Substitutions in a minibinder for a Clostridium DUF3343 protein

The target is a DUF3343 domain-containing protein from Clostridium.

Target sequence: METYENEFIIVFQSYNQAMLLYSELIKMGCKVQMVSTPCNLTKGCSQSITFSTIDIRKIIDALENNNMKVAGIYKIIKNNNYVNYIPIQRA

Starting binder sequence: NKKEEQNLKEILEVRLIYTLKKYPDIGGMSEEEMLDIAENGDLEKRRKLLAIVKKAIAERKAKAKSQ

Folding the sequences together gives this model.
Amino acid sequence: METYENEFIIVFQSYNQAMLLYSELIKMGCKVQMVSTPCNLTKGCSQSITFSTIDIRKIIDALENNNMKVAGIYKIIKNNNYVNYIPIQRA
Amino acid sequence: NKKEEQNLKEILEVRLIYTLKKYPDIGGMSEEEMLDIAENGDLEKRRKLLAIVKKAIAERKAKAKSQ
Repeated sequence: METYENEFIIVFQSYNQAMLLYSELIKMGCKVQMVSTPCNLTKGCSQSITFSTIDIRKIIDALENNNMKVAGIYKIIKNNNYVNYIPIQRA
Repeated sequence: NKKEEQNLKEILEVRLIYTLKKYPDIGGMSEEEMLDIAENGDLEKRRKLLAIVKKAIAERKAKAKSQ
């Protein structure tokens, strides 16, 4: 059994954005997971996509091809007691 | 330590690739060379490239405003 520890997370502005991008990334052969958005990154229930650097070129191409403006992209840093999110995309 | 350095390399890789895909003609060198640095360069090379690219983008935006 192969398990992936994805190290980045995309937070979307809507469920529809998440579904659209996820569908495209699966078609492109990306190894991504759809997960519930961590509470400290959203004000409500939402969906996010986790990915690793192996897929980064395909992910950025998909974002640009769809002219998609996501809420944010973060590096996931896991500690024994909690998880930190380091922003990648900020104005 | 090795884990912290690897995390920083990955963060810079993602930042660089995102920026370069948005601005493929930036930085005064070929896109291929810049992507190679983003993916295979050491931490220092990645930091220097990001600074160059950010500066070039800021200069381009400033010129567009003044015209």

All structures and binding outcomes here are computational predictions, and none comes from an assay.

The first variant changes the binder's first helix: E to K at position 13, R to Q at 15 and Y to H at 18. In the starting design, our incumbent, E13 rests on target T53, R15 hydrogen-bonds to the backbone of target P87, and Y18 lies against target I60 and Q89. Once these substitutions are in the sequence, predicted affinity is far lower. No reliable bound arrangement emerges, so we cannot inspect new contacts or single out a cause.

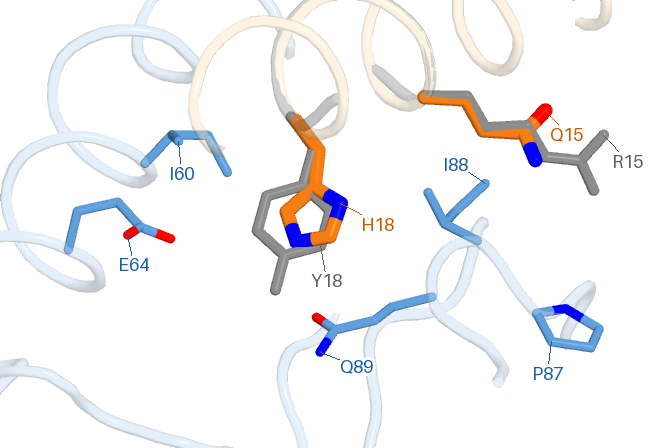
Y to H at 18 and R to Q at 15, laid onto the incumbent's pose near target I60, P87 and Q89, with old side chains gray, new ones orange and target residues blue. Dashes in these pictures mark polar contacts in a single prediction; the text follows the consensus of the predictions, so the two can differ.

Next comes I to A at position 11, where the isoleucine nestles against target K75, I86 and I88. In the predictions, this appears to compromise binding. Alanine only grazes target F8, K75 and I88, and binder R15 loses its backbone hydrogen bond. A methyl group is probably too small to cover this largely nonpolar patch.

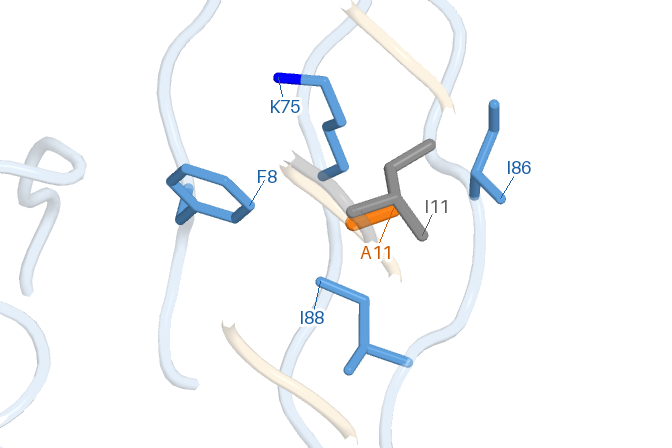
I to A at 11, with target F8, K75, I86 and I88.

Another variant combines E to S at position 13, K to Y at 21 and, in the second helix, E to D at 39. E13 touches target T53, K21 leans on target I60 and forms a salt bridge with target D61, and E39 pairs with target R57. For modelled binding, the combination is strongly detrimental. The binder has no dependable placement. Tyrosine removes a charge and aspartate shortens a side chain, so both salt bridges may suffer.

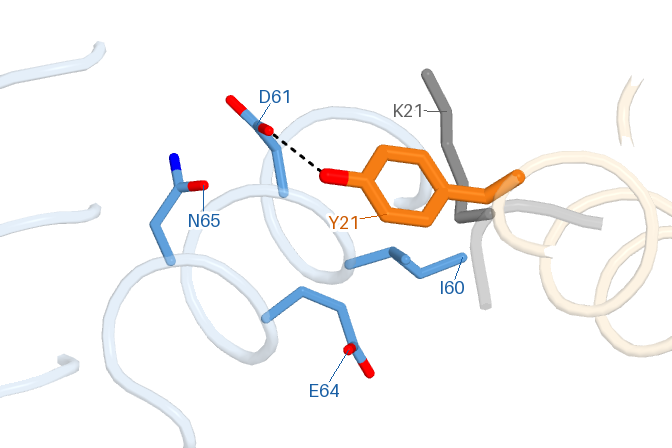
K to Y at 21, with target I60, D61, E64 and N65.

Now take N to E at position 7, Y to L at 18 and K to A at 21. N7 sits against target K75 and I77, while Y18 and K21 share target I60 and reach target Q89 and D61, respectively. These substitutions seem to diminish predicted affinity sharply. With no trustworthy complex, losing the aromatic ring and the salt bridge is only a plausible explanation.

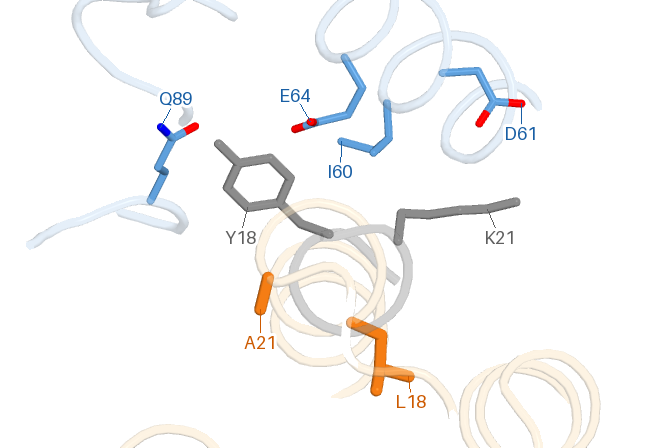
Y to L at 18 and K to A at 21, overlaid on the incumbent's pose near target I60, D61 and Q89.

I to M at position 17 replaces a first-helix side chain that rests on target I56. With this substitution, the computed interaction is essentially undisturbed. Methionine keeps that contact and also reaches target R57, suggesting that either hydrophobic residue can serve. An added contact need not bring a gain, and the incumbent keeps isoleucine.

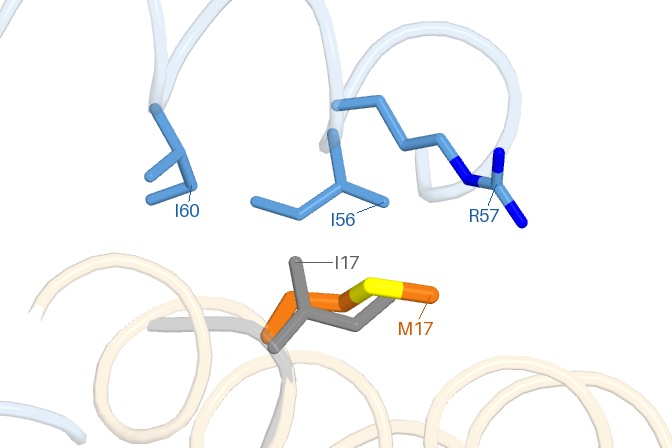
I to M at 17, with target I56, R57 and I60.

The next variant makes V to L at position 14, R to F at 15 and Y to I at 18. V14 sits among target F8, I56 and I88, R15 bonds to the target backbone at P87, and Y18 meets target I60 and Q89. Here's the takeaway: predicted binding deteriorates greatly. No convincing complex forms. Added hydrophobicity is apparently no substitute for fit, and phenylalanine cannot supply arginine's hydrogen bond.

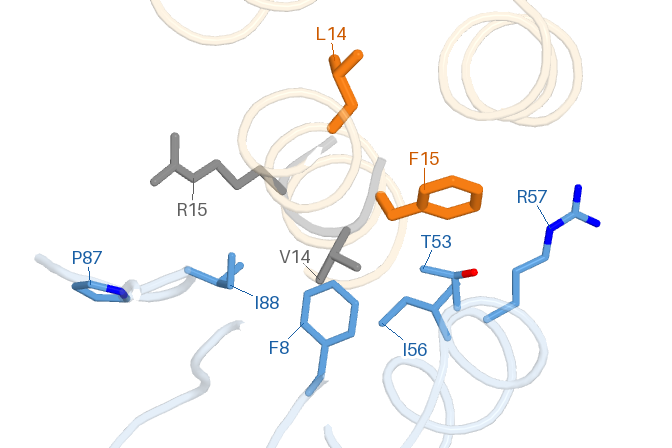
V to L at 14 and R to F at 15, placed on the incumbent's pose near target F8, I56, P87 and I88.

Consider N to S at position 7, E to K at 13 and Y to V at 18. N7 contacts target K75 and I77, E13 target T53, and Y18 target I60 and Q89. Once these changes are made, affinity is expected to be much lower. The binder's placement is uncertain, perhaps because smaller side chains at 7 and 18 withdraw support at well-separated points along the helix.

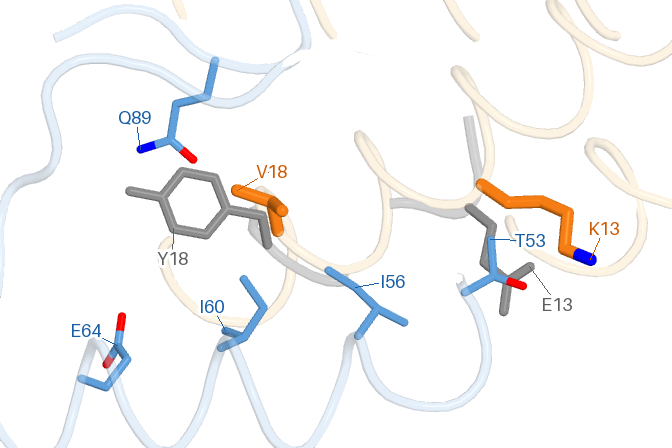
Y to V at 18 and E to K at 13, with target T53, I56, I60 and Q89.

E to K at position 13 returns, now with R to H at 15 and E to R at 39. The original residues meet target T53, P87 and R57, respectively. By the calculations, this set appears to compromise binding severely. No reliable structure results, but replacing the partner of target R57 with another arginine could turn attraction into repulsion.

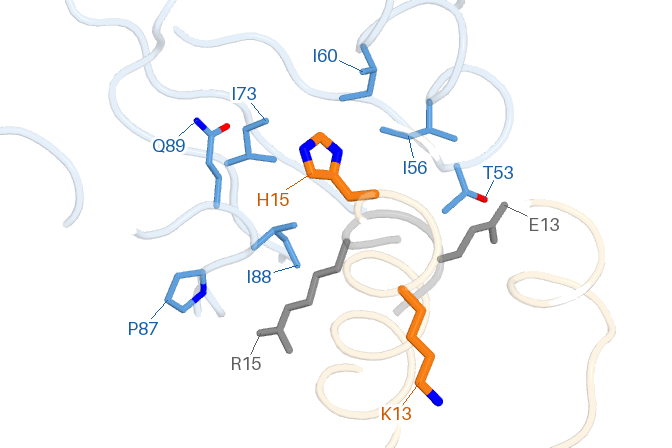
R to H at 15 and E to K at 13, laid onto the incumbent's pose near target T53, I56, P87 and I88.

The following variant has Y to N at position 18, K to W at 21 and E to S at 39. Y18 and K21 both cover target I60, and K21 and E39 pair with target D61 and R57. For predicted binding to the target, these substitutions are highly detrimental. The binder finds no settled position, plausibly because neither tryptophan nor serine can maintain a salt bridge.

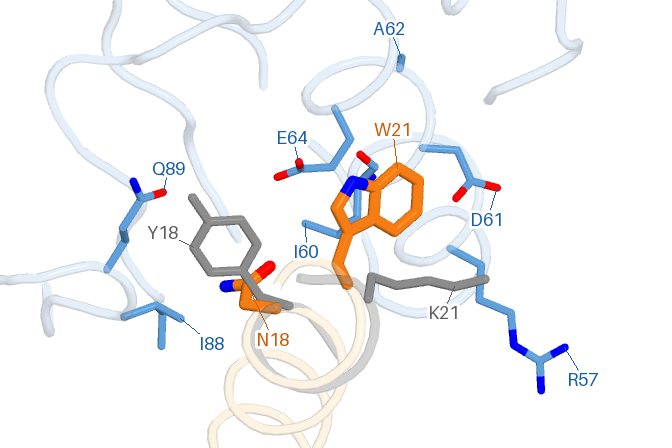
K to W at 21 and Y to N at 18, overlaid on the incumbent's pose near target R57, I60, D61 and Q89.

Next are E to K at position 13, R to S at 15 and Y to K at 18. E13 touches target T53, R15 the target backbone at P87, and Y18 target I60 and Q89. Together they seem to diminish modelled affinity drastically. There is no dependable geometry to examine, though lysine may be a poor replacement for a broad ring over nonpolar target I60.

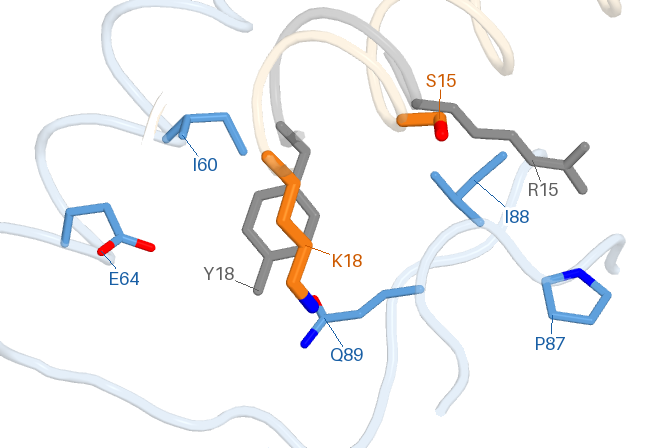
Y to K at 18 and R to S at 15, placed on the incumbent's pose near target I60, P87 and Q89.

Another variant introduces E to R at position 10, I to R at 17 and K to R at 21. E10 contacts target F8 and T53 and pairs with target K75, despite the nearby negative charge of target E7. I17 touches target I56, and K21 target I60 and D61. Due to these substitutions, the predicted interaction is badly undermined. No credible complex emerges. Arginine might repel target K75 from position 10 or put charge on a nonpolar surface at 17, whereas the change at 21 conserves charge.

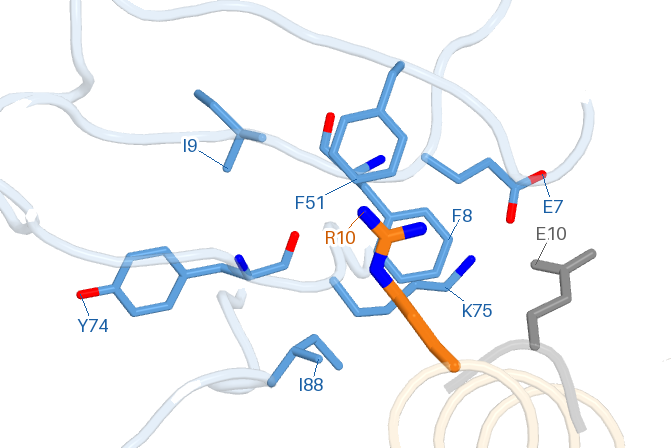
E to R at 10, laid onto the incumbent's pose near target E7, F8 and K75.

Now E to Q at position 13 and I to M at 17 join E to F at 39, replacing residues that contact target T53, I56 and R57, respectively. The takeaway is that computed binding deteriorates steeply. The bound arrangement is unresolved. Since methionine alone is neutral in the predictions, suspicion falls on the other substitutions, particularly the one removing the salt bridge.

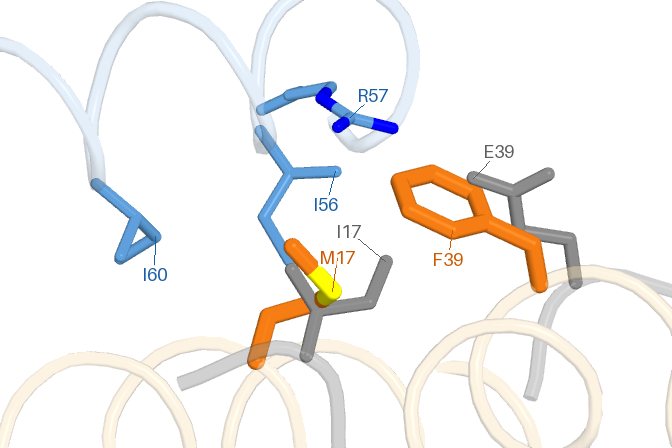
I to M at 17 and E to F at 39, with target I56, R57 and I60.

K to R at position 61 alters a residue in the binder's third helix that has no consistent contact with the target. Once it is in the sequence, predicted affinity is higher, and this variant becomes the incumbent. R61 just brushes the target's terminal A91, binder T19 now rests on that same residue, and binder K22 comes near the like-charged target R90. The benefit may be indirect, as these contacts do not clearly explain it.

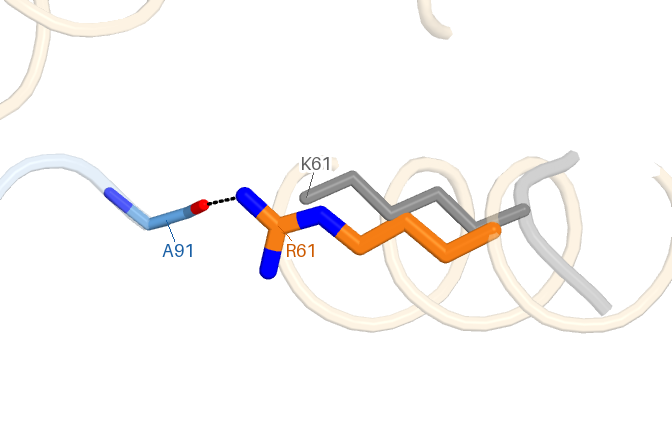
K to R at 61, with target A91.

On this new background, K to L at position 21 replaces the lysine that touches target I60 and pairs with target D61. In the modelling, it appears to compromise binding severely. The binder no longer docks reliably. Leucine offers nonpolar surface but no charge, so this lone substitution suggests that the salt bridge matters.

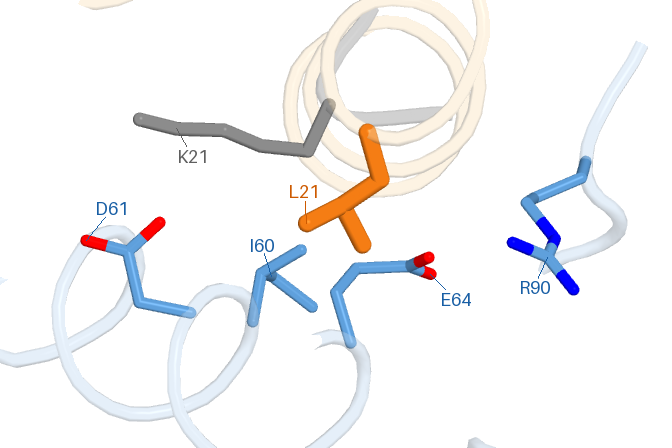
K to L at 21, overlaid on the incumbent's pose near target I60, D61 and E64.

The next variant carries V to M at position 14, R to Q at 15 and L to Y at 35. In the incumbent, V14 contacts target F8, I56 and I88, R15 touches target I88 and bonds to the target backbone at Q89, and L35, in the second helix, rests on target R57. For predicted binding, the set is beneficial, and all three substitutions carry forward.

Methionine keeps valine's partners and extends to target F51, I60 and I73. Glutamine preserves the backbone hydrogen bond, while tyrosine only skims target R57. Neighbours shift too: binder Y18 gains target I88, while binder T19 and K21 lose target A91 and I60, respectively. Fuller occupation of the hydrophobic pocket is an attractive explanation, but no variant isolates it.

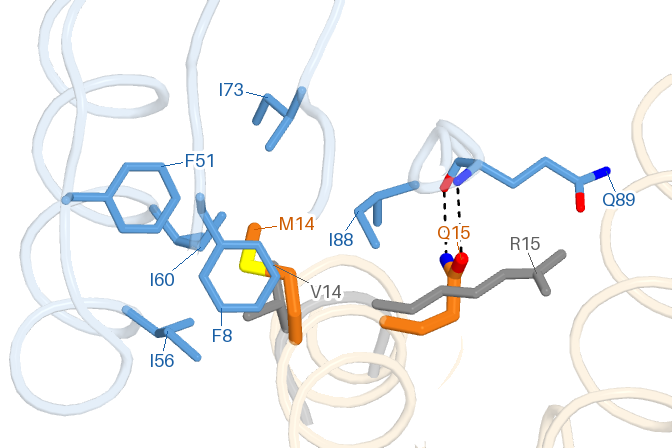
V to M at 14 and R to Q at 15, with target F8, F51, I56, I60, I73, I88 and Q89.

Now consider N to G at position 7, K to E at 21 and Y back to L at 35. N7 lies on target K75 and I77, K21 now pairs with both target D61 and E64, and Y35 grazes target R57. These substitutions seem to diminish computed affinity greatly. No reliable placement remains. Glutamate probably repels the target's acidic pair, and glycine may loosen the helix.

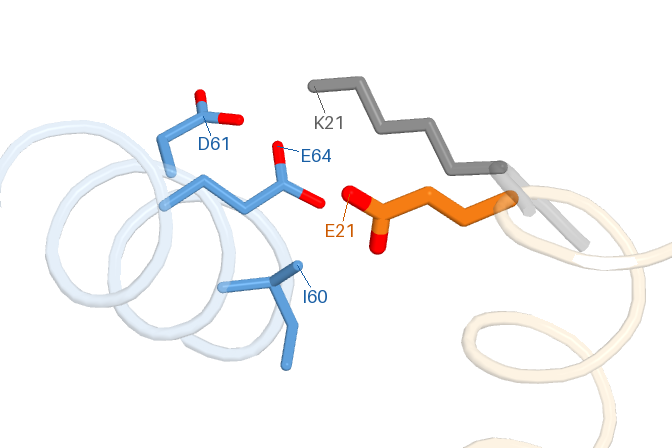
K to E at 21, placed on the incumbent's pose near target I60, D61 and E64.

Another variant brings E to H at position 13, M to L at 14 and K to R at 21. E13 now only brushes target I56, M14 fills the pocket around target F8 and F51, and K21 pairs with target D61 and E64. Due to these changes, the modelled interaction is reinforced, and the variant becomes the incumbent.

Histidine settles against target I56, and leucine retains the pocket contacts except target I73. Arginine pairs with target D61, lies along target I60 and E64, and hydrogen-bonds to target N65. Binder T19 also gains a hydrogen bond to the backbone of target A91. Arginine's reach may help, though the credit belongs to the set. Both L14 and R21 appear in earlier losing variants, where their companions or background were probably responsible.

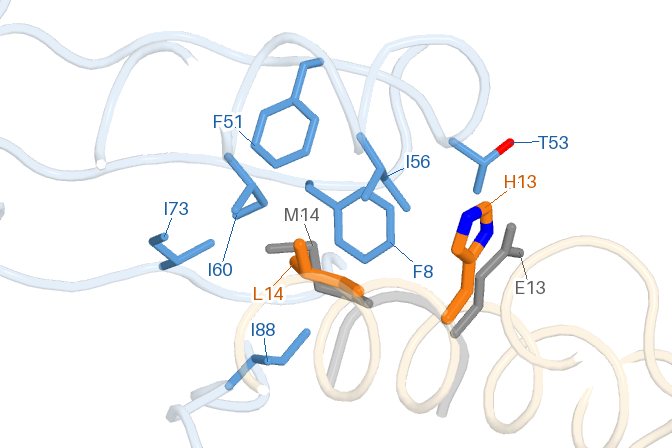
M to L at 14 and E to H at 13, with target F8, F51, I56, I60 and I88.

E to L at position 39 replaces the glutamate paired with target R57. Here the takeaway is that predicted binding deteriorates sharply. The complex becomes uncertain, and because nothing else changes, the lost salt bridge is the likeliest cause.

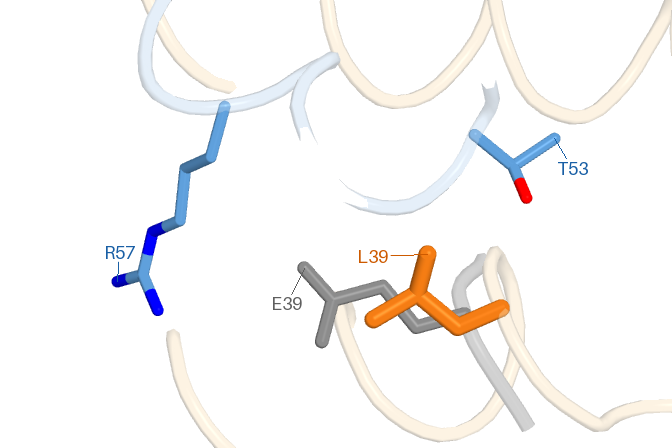
E to L at 39, with target T53 and R57.

The best design is therefore the incumbent carrying H13, L14, Q15, R21, Y35 and R61. Its interface is confidently modelled, and it is predicted to bind far better than the start.

Final binder sequence: NKKEEQNLKEILHLQLIYTLRKYPDIGGMSEEEMYDIAENGDLEKRRKLLAIVKKAIAERRAKAKSQ

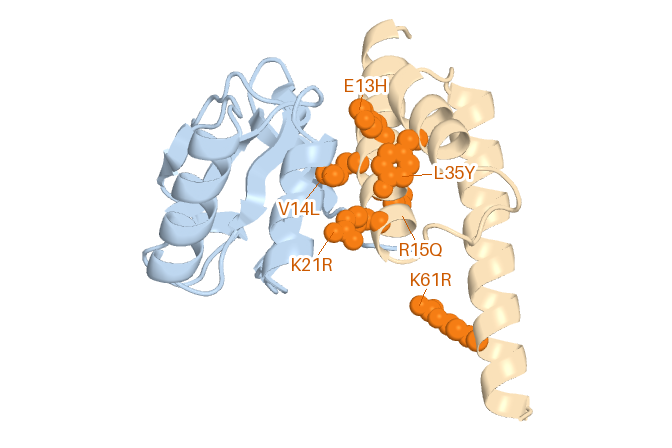
The final complex, with the target pale blue, the binder pale orange and side chains that differ from the start as orange spheres.

The predictions favor a binder whose first helix lays hydrophobic side chains across the target: isoleucine at 11 against target I86 and I88, leucine or methionine at 14 among target F8, F51, I56, I60 and I88, and isoleucine or methionine at 17 on target I56. They also favor keeping tyrosine at 18 over target I60, although it is only ever replaced alongside other residues. Glutamine or arginine at binder position 15 can hydrogen-bond to the target backbone, and arginine at binder position 61 is preferred to lysine for less clear reasons.

Around that core, the predictions favor complementary charges: lysine or arginine at binder position 21 for target D61, glutamate at 39 for target R57 and, less certainly, glutamate at 10 for target K75. They argue against shrinking binder position 11 to alanine, and most strongly against removing or reversing the binder's charges at 21 and 39.